The starting design was an antibody Fv with no settled position on its target, the plasmid stabilization system protein ParE from Verrucomicrobiaceae. Modeling did not place it reliably, so none of its residues could be assigned a partner. All structures and binding effects described here were computed, and none has been checked by experiment.

Target (possibly one domain of the protein): MKIPVVILAGAESDIQHIYNRLSDQRDGAGDDFMEQLGGVIRQLEIFPQSAPQRMLGFRRALVPGYVYGLYYQIEPRGIMVHLIADLRQDPDMLLQKLRERLE

Starting design: VH: QVKLVESGGGVVQPGRSLRLSCEASGFIVLLVEVHWVRQAPGKGLEWVAVILPFSDSTYYADSVKGRFTISRDNSKNTVFMQMDSLRAEDTAVYYCHRESATPRGQIAYWGQGTLVTVSS VL: DIQMTQSPSTLSASVGDRVTITCRASQSVLNDLAWYQQKAGKAPKLLIYKASKLASGVPSRFSGSGSETDFTLTISSLQPDDVATYYCQQDLTFPWTFGQGTKVEIK

Co-folded model of the target and the binder:
Amino acid sequence: MKIPVVILAGAESDIQHIYNRLSDQRDGAGDDFMEQLGGVIRQLEIFPQSAPQRMLGFRRALVPGYVYGLYYQIEPRGIMVHLIADLRQDPDMLLQKLRERLE
Amino acid sequence: QVKLVESGGGVVQPGRSLRLSCEASGFIVLLVEVHWVRQAPGKGLEWVAVILPFSDSTYYADSVKGRFTISRDNSKNTVFMQMDSLRAEDTAVYYCHRESATPRGQIAYWGQGTLVTVSS
Amino acid sequence: DIQMTQSPSTLSASVGDRVTITCRASQSVLNDLAWYQQKAGKAPKLLIYKASKLASGVPSRFSGSGSETDFTLTISSLQPDDVATYYCQQDLTFPWTFGQGTKVEIK
Repeated sequence: MKIPVVILAGAESDIQHIYNRLSDQRDGAGDDFMEQLGGVIRQLEIFPQSAPQRMLGFRRALVPGYVYGLYYQIEPRGIMVHLIADLRQDPDMLLQKLRERLE
Repeated sequence: QVKLVESGGGVVQPGRSLRLSCEASGFIVLLVEVHWVRQAPGKGLEWVAVILPFSDSTYYADSVKGRFTISRDNSKNTVFMQMDSLRAEDTAVYYCHRESATPRGQIAYWGQGTLVTVSS
Repeated sequence: DIQMTQSPSTLSASVGDRVTITCRASQSVLNDLAWYQQKAGKAPKLLIYKASKLASGVPSRFSGSGSETDFTLTISSLQPDDVATYYCQQDLTFPWTFGQGTKVEIK
């Protein structure tokens, strides 16, 4: 049974920024990222608990071949994606972003 | 900053074709359901078609099945609707539509609409 | 397909009146019902989603209630800016279906 993945507005904005940045660096790089992200989303629809819990009770899935993590929570309405972030950044900054996305 | 702009409407004879475009800004069309909804002059709203995120899965109202095709070009961040074998009853304003989910609520986004007139 | 039937088709009321519009689904849509406002020449504007939740930026005089098959949109105190056509819509299943609309006018 599939559980719907809902990309919240903040995460949509994150993906837009990542897509634009990668596409500016190399033709087709943004599209390659979107393909890998789509794979992560399909896996989460089938195995919602496949990623371990991290900060603030969020689960974090990795995007294969990239340094981006997808932070989500499982709710009755679906798998809620709150943030997609570069995992190389300061952990305190990531924590603050996650707090802001919950509000 | 989310914006949807429809284009491609016009006046055509029955049996002819048109292609509508819905150009998006402020979001990536691959990430969301994008819908076409139409409204005949003086009539109510009628849902027409949808394209699902991350796939080529599409659904159509019975009234347009086999004649209309919704598609997406990610490089242009644009959703299209190819309308073939047009009939007088397809005369309507065509709207592009999506919804945004937030932790606290929901916002609906609609374009301005594009008028399609099918008459002999 | 799930048919949505609105009542009344046209409603005329005075400024300040309480206005009630009803919507009936031919089968249960749970709470997956939205209310839209549409002014002449404009795209629809979302007022209520999930039967009872107020959309962002919508005045609090609008409220929604009901579940399953019977739903109500209420305007607690009608204002001149509320002159419009109102549609209910189920979003439980494809095809999405709309009510036929209720035109609200000021006397």

Residues were numbered sequentially along each chain, without an antibody numbering scheme. Each mutant was made from, and compared with, the best design so far, called the template.

The first mutant, VH G26L/F54L, put leucine in place of a CDR-H1 glycine and a CDR-H2 phenylalanine, neither with known contacts. It was predicted to bind more weakly than the starting design. It also lacked a reliable placement, so no contact could explain the difference.

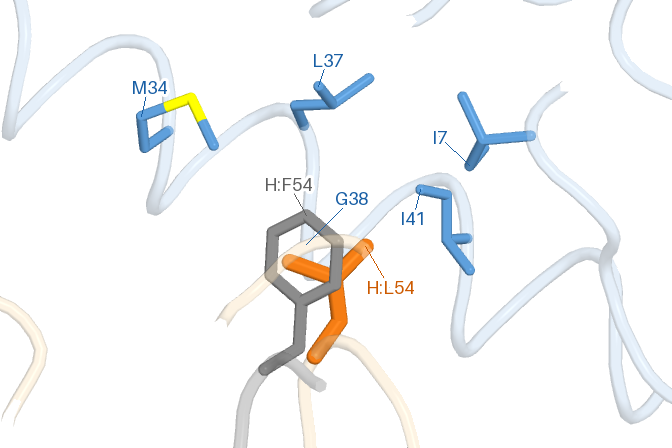
VH F54L near target I7, M34, L37, G38 and I41, with the old side chain gray, the new one orange and target residues blue. In every panel, a dashed line is a polar contact in that particular model; the text follows the consensus of the predictions, so the two can differ.

VH L31I/F54G moved the branch point of a CDR-H1 side chain and removed the ring at 54, again with no defined partners for the old residues. Weaker binding was predicted, and the Fv remained unplaced. Glycine gives up hydrophobic surface and loosens a loop, but its effect could not be separated from that of the isoleucine.

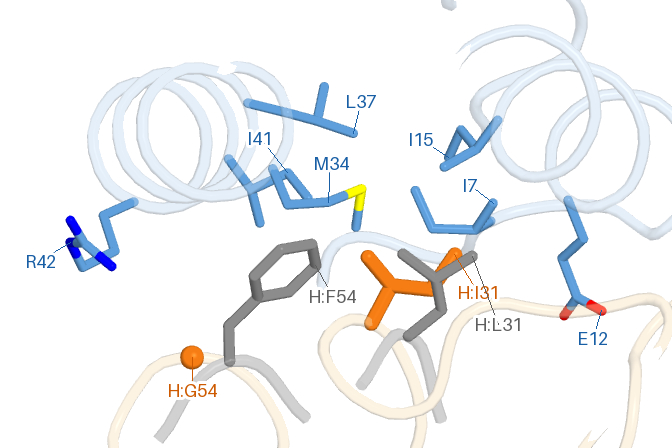
VH L31I/F54G with target I7, E12, I15, M34, L37, I41 and R42.

VH F27L/L30M exchanged two hydrophobic CDR-H1 residues, whose contacts were likewise unknown, for two others. The pair was predicted to bind more weakly. No dependable complex emerged to show why, and the starting design stayed the template.

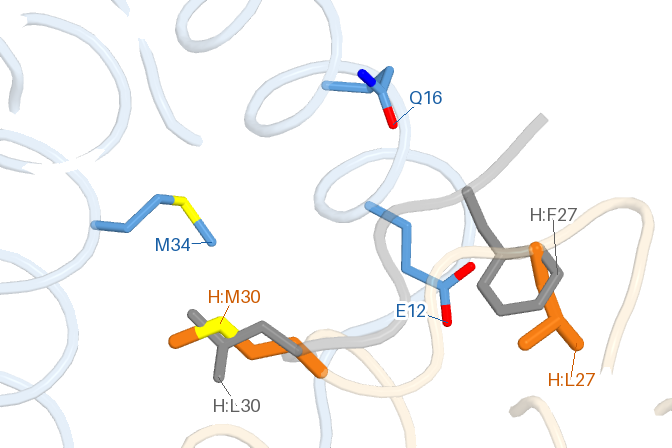
VH F27L/L30M with target E12, Q16 and M34.

VH Q106R with VL F94Y added a positive charge to CDR-H3 and a hydroxyl to a CDR-L3 ring, at positions with no assigned partners. This mutant was predicted to bind more tightly and became the template. The Fv now had a credible position, with VL Y94 resting against target P4 and VH R106 making no consistent target contact. Aromatic rings pack well on proline, but phenylalanine could have done that too. The gain may have come from the hydroxyl or from an indirect effect of the arginine on its loop; neither mutation was tested alone.

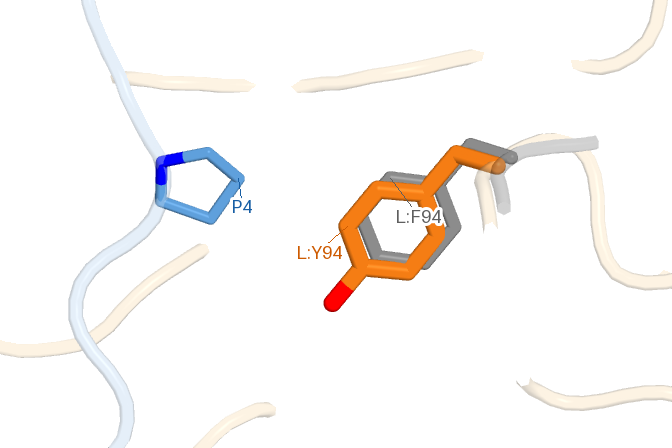
VL F94Y at target P4, with the old binder superimposed on the new pose.

Next came VH S57T/A101E. In the template, VH S57 in CDR-H2 grazed target K2 and E45, while VH A101 in CDR-H3 shared a backbone-to-backbone hydrogen bond with target A9. The mutant was predicted to bind more weakly, and its position became uncertain. A backbone bond requires close approach, which a long, charged glutamate may have hindered, although the threonine could also have contributed.

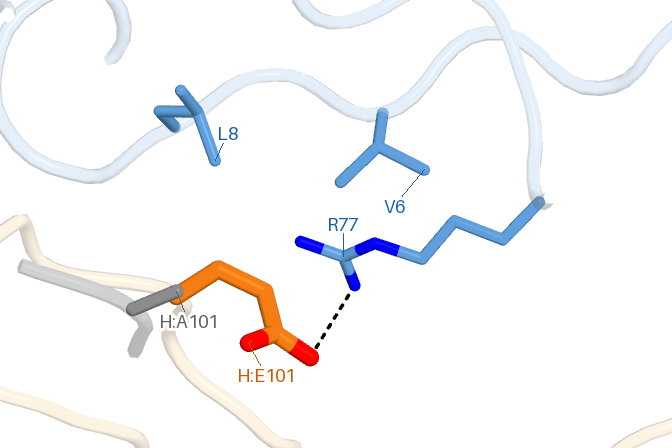
VH A101E with target V6, L8 and R77.

VH E33D/F54W shortened an acidic CDR-H1 residue that brushed target V6 and enlarged the ring that lay against target M34, L37, G38 and I41. Predicted binding was about the same, so the template was kept. VH D33 had no persistent partner, and VH W54 covered the same four residues as the phenylalanine. In CDR-H3, VH T102 and P103 gained backbone hydrogen bonds to target R77, and VH R104 packed against target E103, without net benefit. The hydrophobic helical surface, where G38 leaves space by having no side chain, apparently had room for a larger ring.

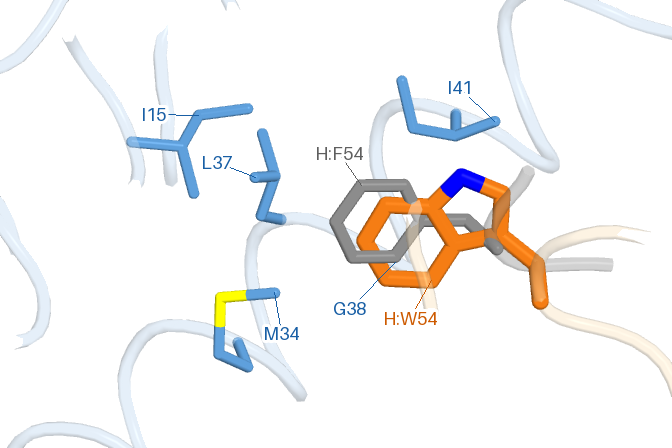
VH F54W against target I15, M34, L37, G38 and I41.

VH E33D was then tested alone, shortening only the side chain that had brushed target V6. The prediction was essentially unchanged. The aspartate again held no lasting contact, suggesting that the touch on V6 was worth little. This also implied that tryptophan at VH 54 had been roughly neutral in its own right.

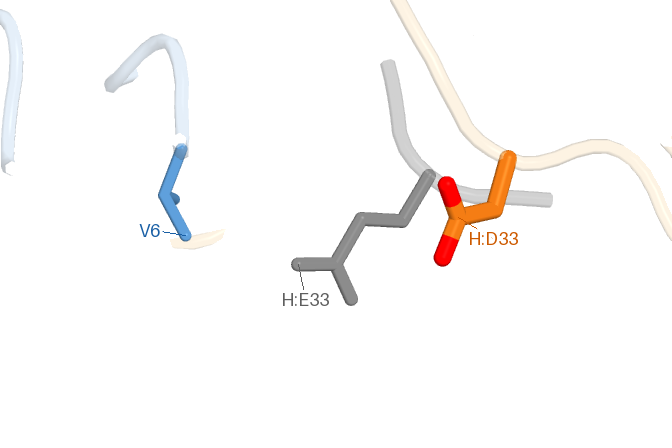
VH E33D beside target V6.

VH Y59Q/P103D changed two residues at the fringe of the interface: the CDR-H2 tyrosine lightly touched target K2 and P4, and the CDR-H3 proline just reached target R101. Binding was predicted to be weaker, and the Fv could no longer be placed with confidence. Such light contacts did not readily explain the loss. The tyrosine may have supported neighboring side chains, or the proline may have held its loop in shape.

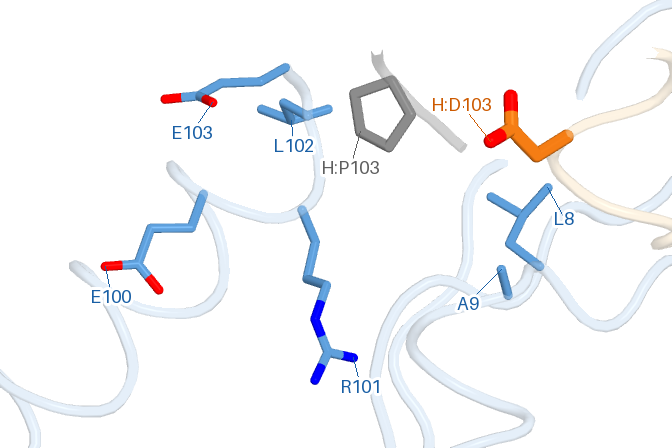
VH P103D near target L8, A9 and E100 through E103, with the mutant superimposed on the template's pose.

The single mutation VH F54P replaced the ring that packed against target M34, L37, G38 and I41. It was predicted to bind far more weakly, with no reliable complex remaining. Proline has much less reach than phenylalanine and restricts the backbone, so it probably left the hydrophobic patch uncovered, distorted CDR-H2, or both.

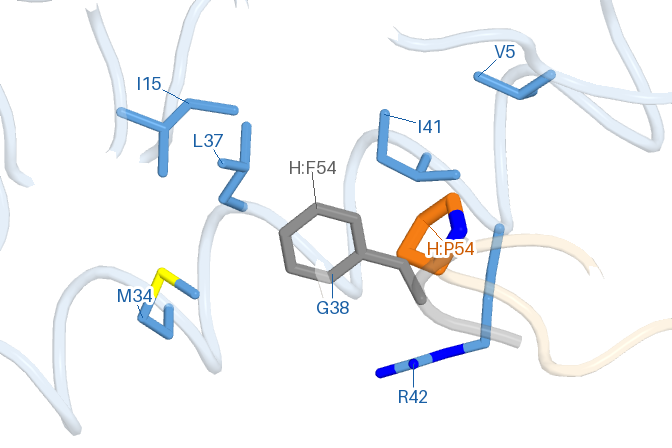
VH F54P near target V5, I15, M34, L37, G38, I41 and R42, with the mutant overlaid on the template's pose.

VH F54M with VL K50F put a flexible hydrophobic chain in place of that same ring and an aromatic residue in place of a CDR-L2 lysine that had no regular target contact. Much weaker binding was predicted, and the placement was again lost. Methionine may have been a poor substitute for a broad, rigid ring, though the VL mutation could have carried some of the cost.

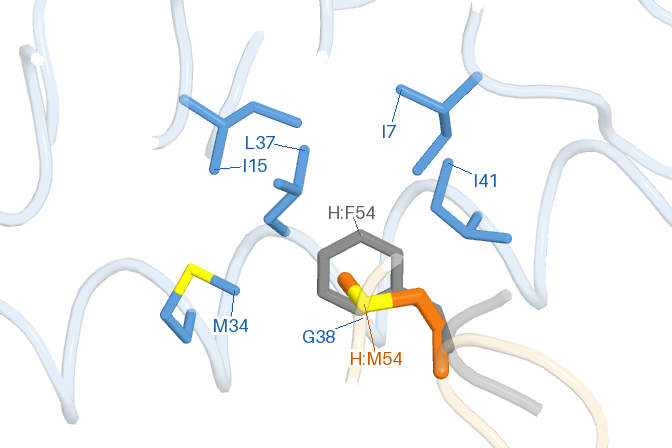
VH F54M with target I7, I15, M34, L37, G38 and I41.

VH L31Y/F54I altered two residues that shared one target surface. VH L31 packed against target E12, I15 and M34, and VH F54 against target M34, L37, G38 and I41. The mutant was predicted to bind far more weakly and gave no trustworthy complex. Tyrosine may have crowded the space at 31, or isoleucine may have covered too little at 54. Every mutant with a nonaromatic residue at VH 54 had lost ground, although only proline was tested alone.

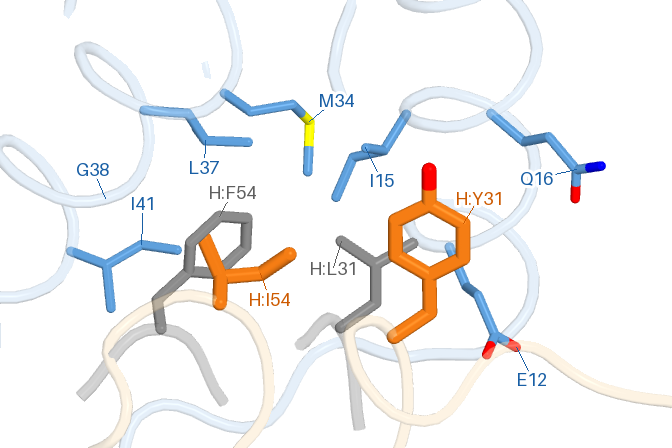
VH L31Y/F54I with target E12, I15, Q16, M34, L37, G38 and I41.

VH S57T/E99I revisited the serine that grazed target K2 and E45, this time alongside a mutation of a CDR-H3 glutamate with no stable target partner. The result was predicted to bind far more tightly and became the template. VH T57 formed a hydrogen bond with target E45, while VH I99 stayed out of regular contact. Elsewhere, VH E33 gained a salt bridge to target R77, VH F54 extended its packing to target I7, and VH S55 settled against target R42.

Threonine's methyl group may have helped orient its hydroxyl, and replacing a charge with isoleucine may have stabilized CDR-H3 and reseated the Fv. The credit could not be divided. Since threonine was compatible with a large gain here, VH A101E looked the likelier cause of the earlier loss with VH S57T/A101E.

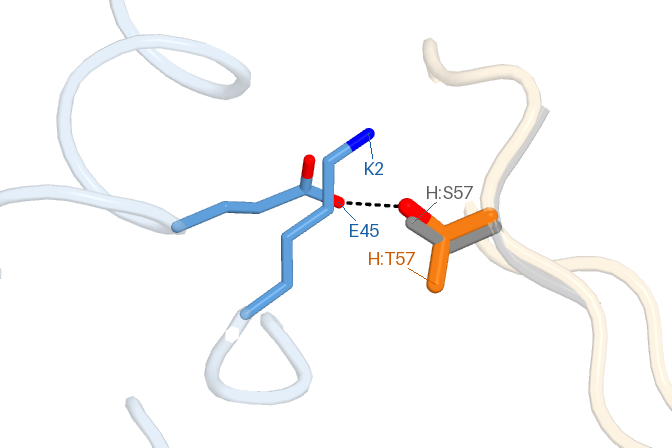
VH S57T with target K2 and E45.

VL D32Y replaced a CDR-L1 aspartate that made only glancing contact with target R77. Tighter binding was predicted, and the mutant was carried forward as the template. The tyrosine hydrogen-bonded to target E75 and packed against target P76 and R77. It probably suited this turn because its ring could lie on the proline and arginine while its hydroxyl reached a carboxylate that aspartate would tend to repel.

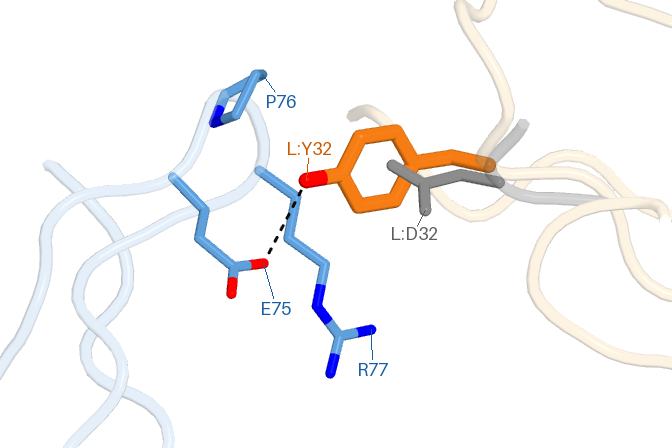
VL D32Y with target E75, P76 and R77.

VL L92P/Y94Q changed two CDR-L3 residues that each rested on a target proline, the leucine on P76 and the tyrosine on P4. This mutant was predicted to bind much more weakly. VL P92 only skimmed target V6 and L8, and VL Q94 kept no steady contact. Three VH interactions also disappeared: S55 packing on target R42, a hydrogen bond from T57 to target K2, and the backbone bond between A101 and target A9. Losses so far from the mutations suggested that the whole Fv had shifted, whether through lost packing or a reshaped CDR-L3.

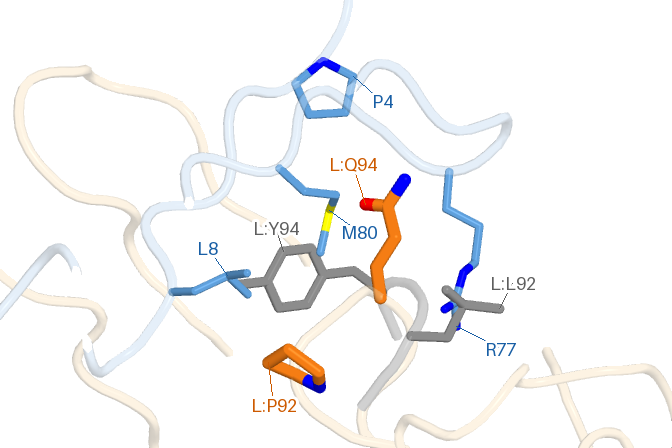
VL L92P/Y94Q with target P4, L8, R77 and M80, with the old binder superimposed on the new pose.

VL L30Y put an aromatic ring in place of a CDR-L1 leucine that packed against target P76. It was predicted to bind about as tightly as the template, which was retained. The tyrosine touched the same proline and found no additional partner, so the extra bulk and hydroxyl apparently had little to offer there.

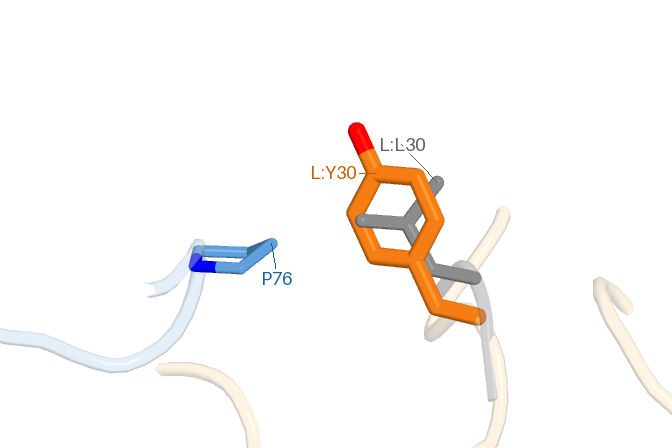
VL L30Y at target P76.

The best design overall carried VH S57T/E99I/Q106R and VL D32Y/F94Y. It was predicted to bind far more tightly than the starting design, with a confidently modeled interface.

Final design: VH: QVKLVESGGGVVQPGRSLRLSCEASGFIVLLVEVHWVRQAPGKGLEWVAVILPFSDTTYYADSVKGRFTISRDNSKNTVFMQMDSLRAEDTAVYYCHRISATPRGRIAYWGQGTLVTVSS VL: DIQMTQSPSTLSASVGDRVTITCRASQSVLNYLAWYQQKAGKAPKLLIYKASKLASGVPSRFSGSGSETDFTLTISSLQPDDVATYYCQQDLTYPWTFGQGTKVEIK

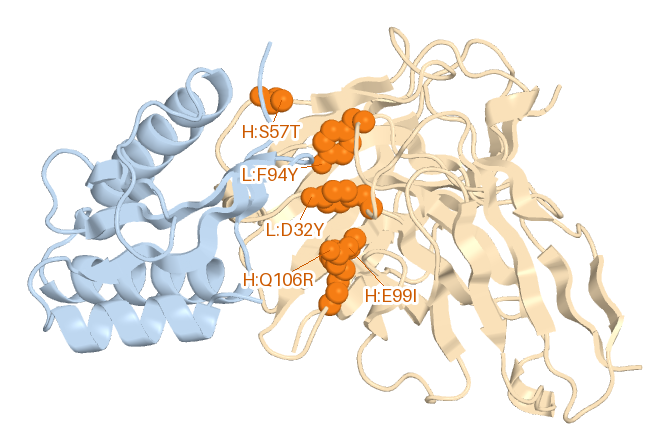
The final complex, with the target pale blue, the binder pale orange and the side chains that differ from the start as orange spheres.

The predictions favored a binder with an aromatic residue at VH 54, covering target I7, M34, L37, G38 and I41. Phenylalanine served, and tryptophan looked comparable on an earlier template. VH L31 extended this packing to target E12, I15 and M34, supported by VH V32 on target E12, VH L52 on target P4 and VH P53 on target I7. Polar contacts bordered the patch: the small hydroxyl residues VH S55 and T57 bonded to target E45, VH T57 also reached target K2, and the VH F54 backbone bonded to target R42. VH R98 formed a salt bridge with target E12, and the small VH A101 met target A9 backbone to backbone.

On the VL side, the models favored covering two target prolines, P4 with VL Y94 and P76 with VL L30, Y32 and L92. Tyrosine at VL 32, which also engaged target E75 and R77, was the one gain traced to a single mutation. VH I99 and R106 arrived in favorable pairs without steady target contacts, so their own roles remained uncertain.

The clearest substitution to avoid was proline at VH 54. With less certainty, because they came in pairs, the predictions also disfavored other nonaromatic residues there, glutamate at VH 101, isoleucine or tyrosine at VH 31, and giving up VH Y59 and P103 or VL L92 and Y94.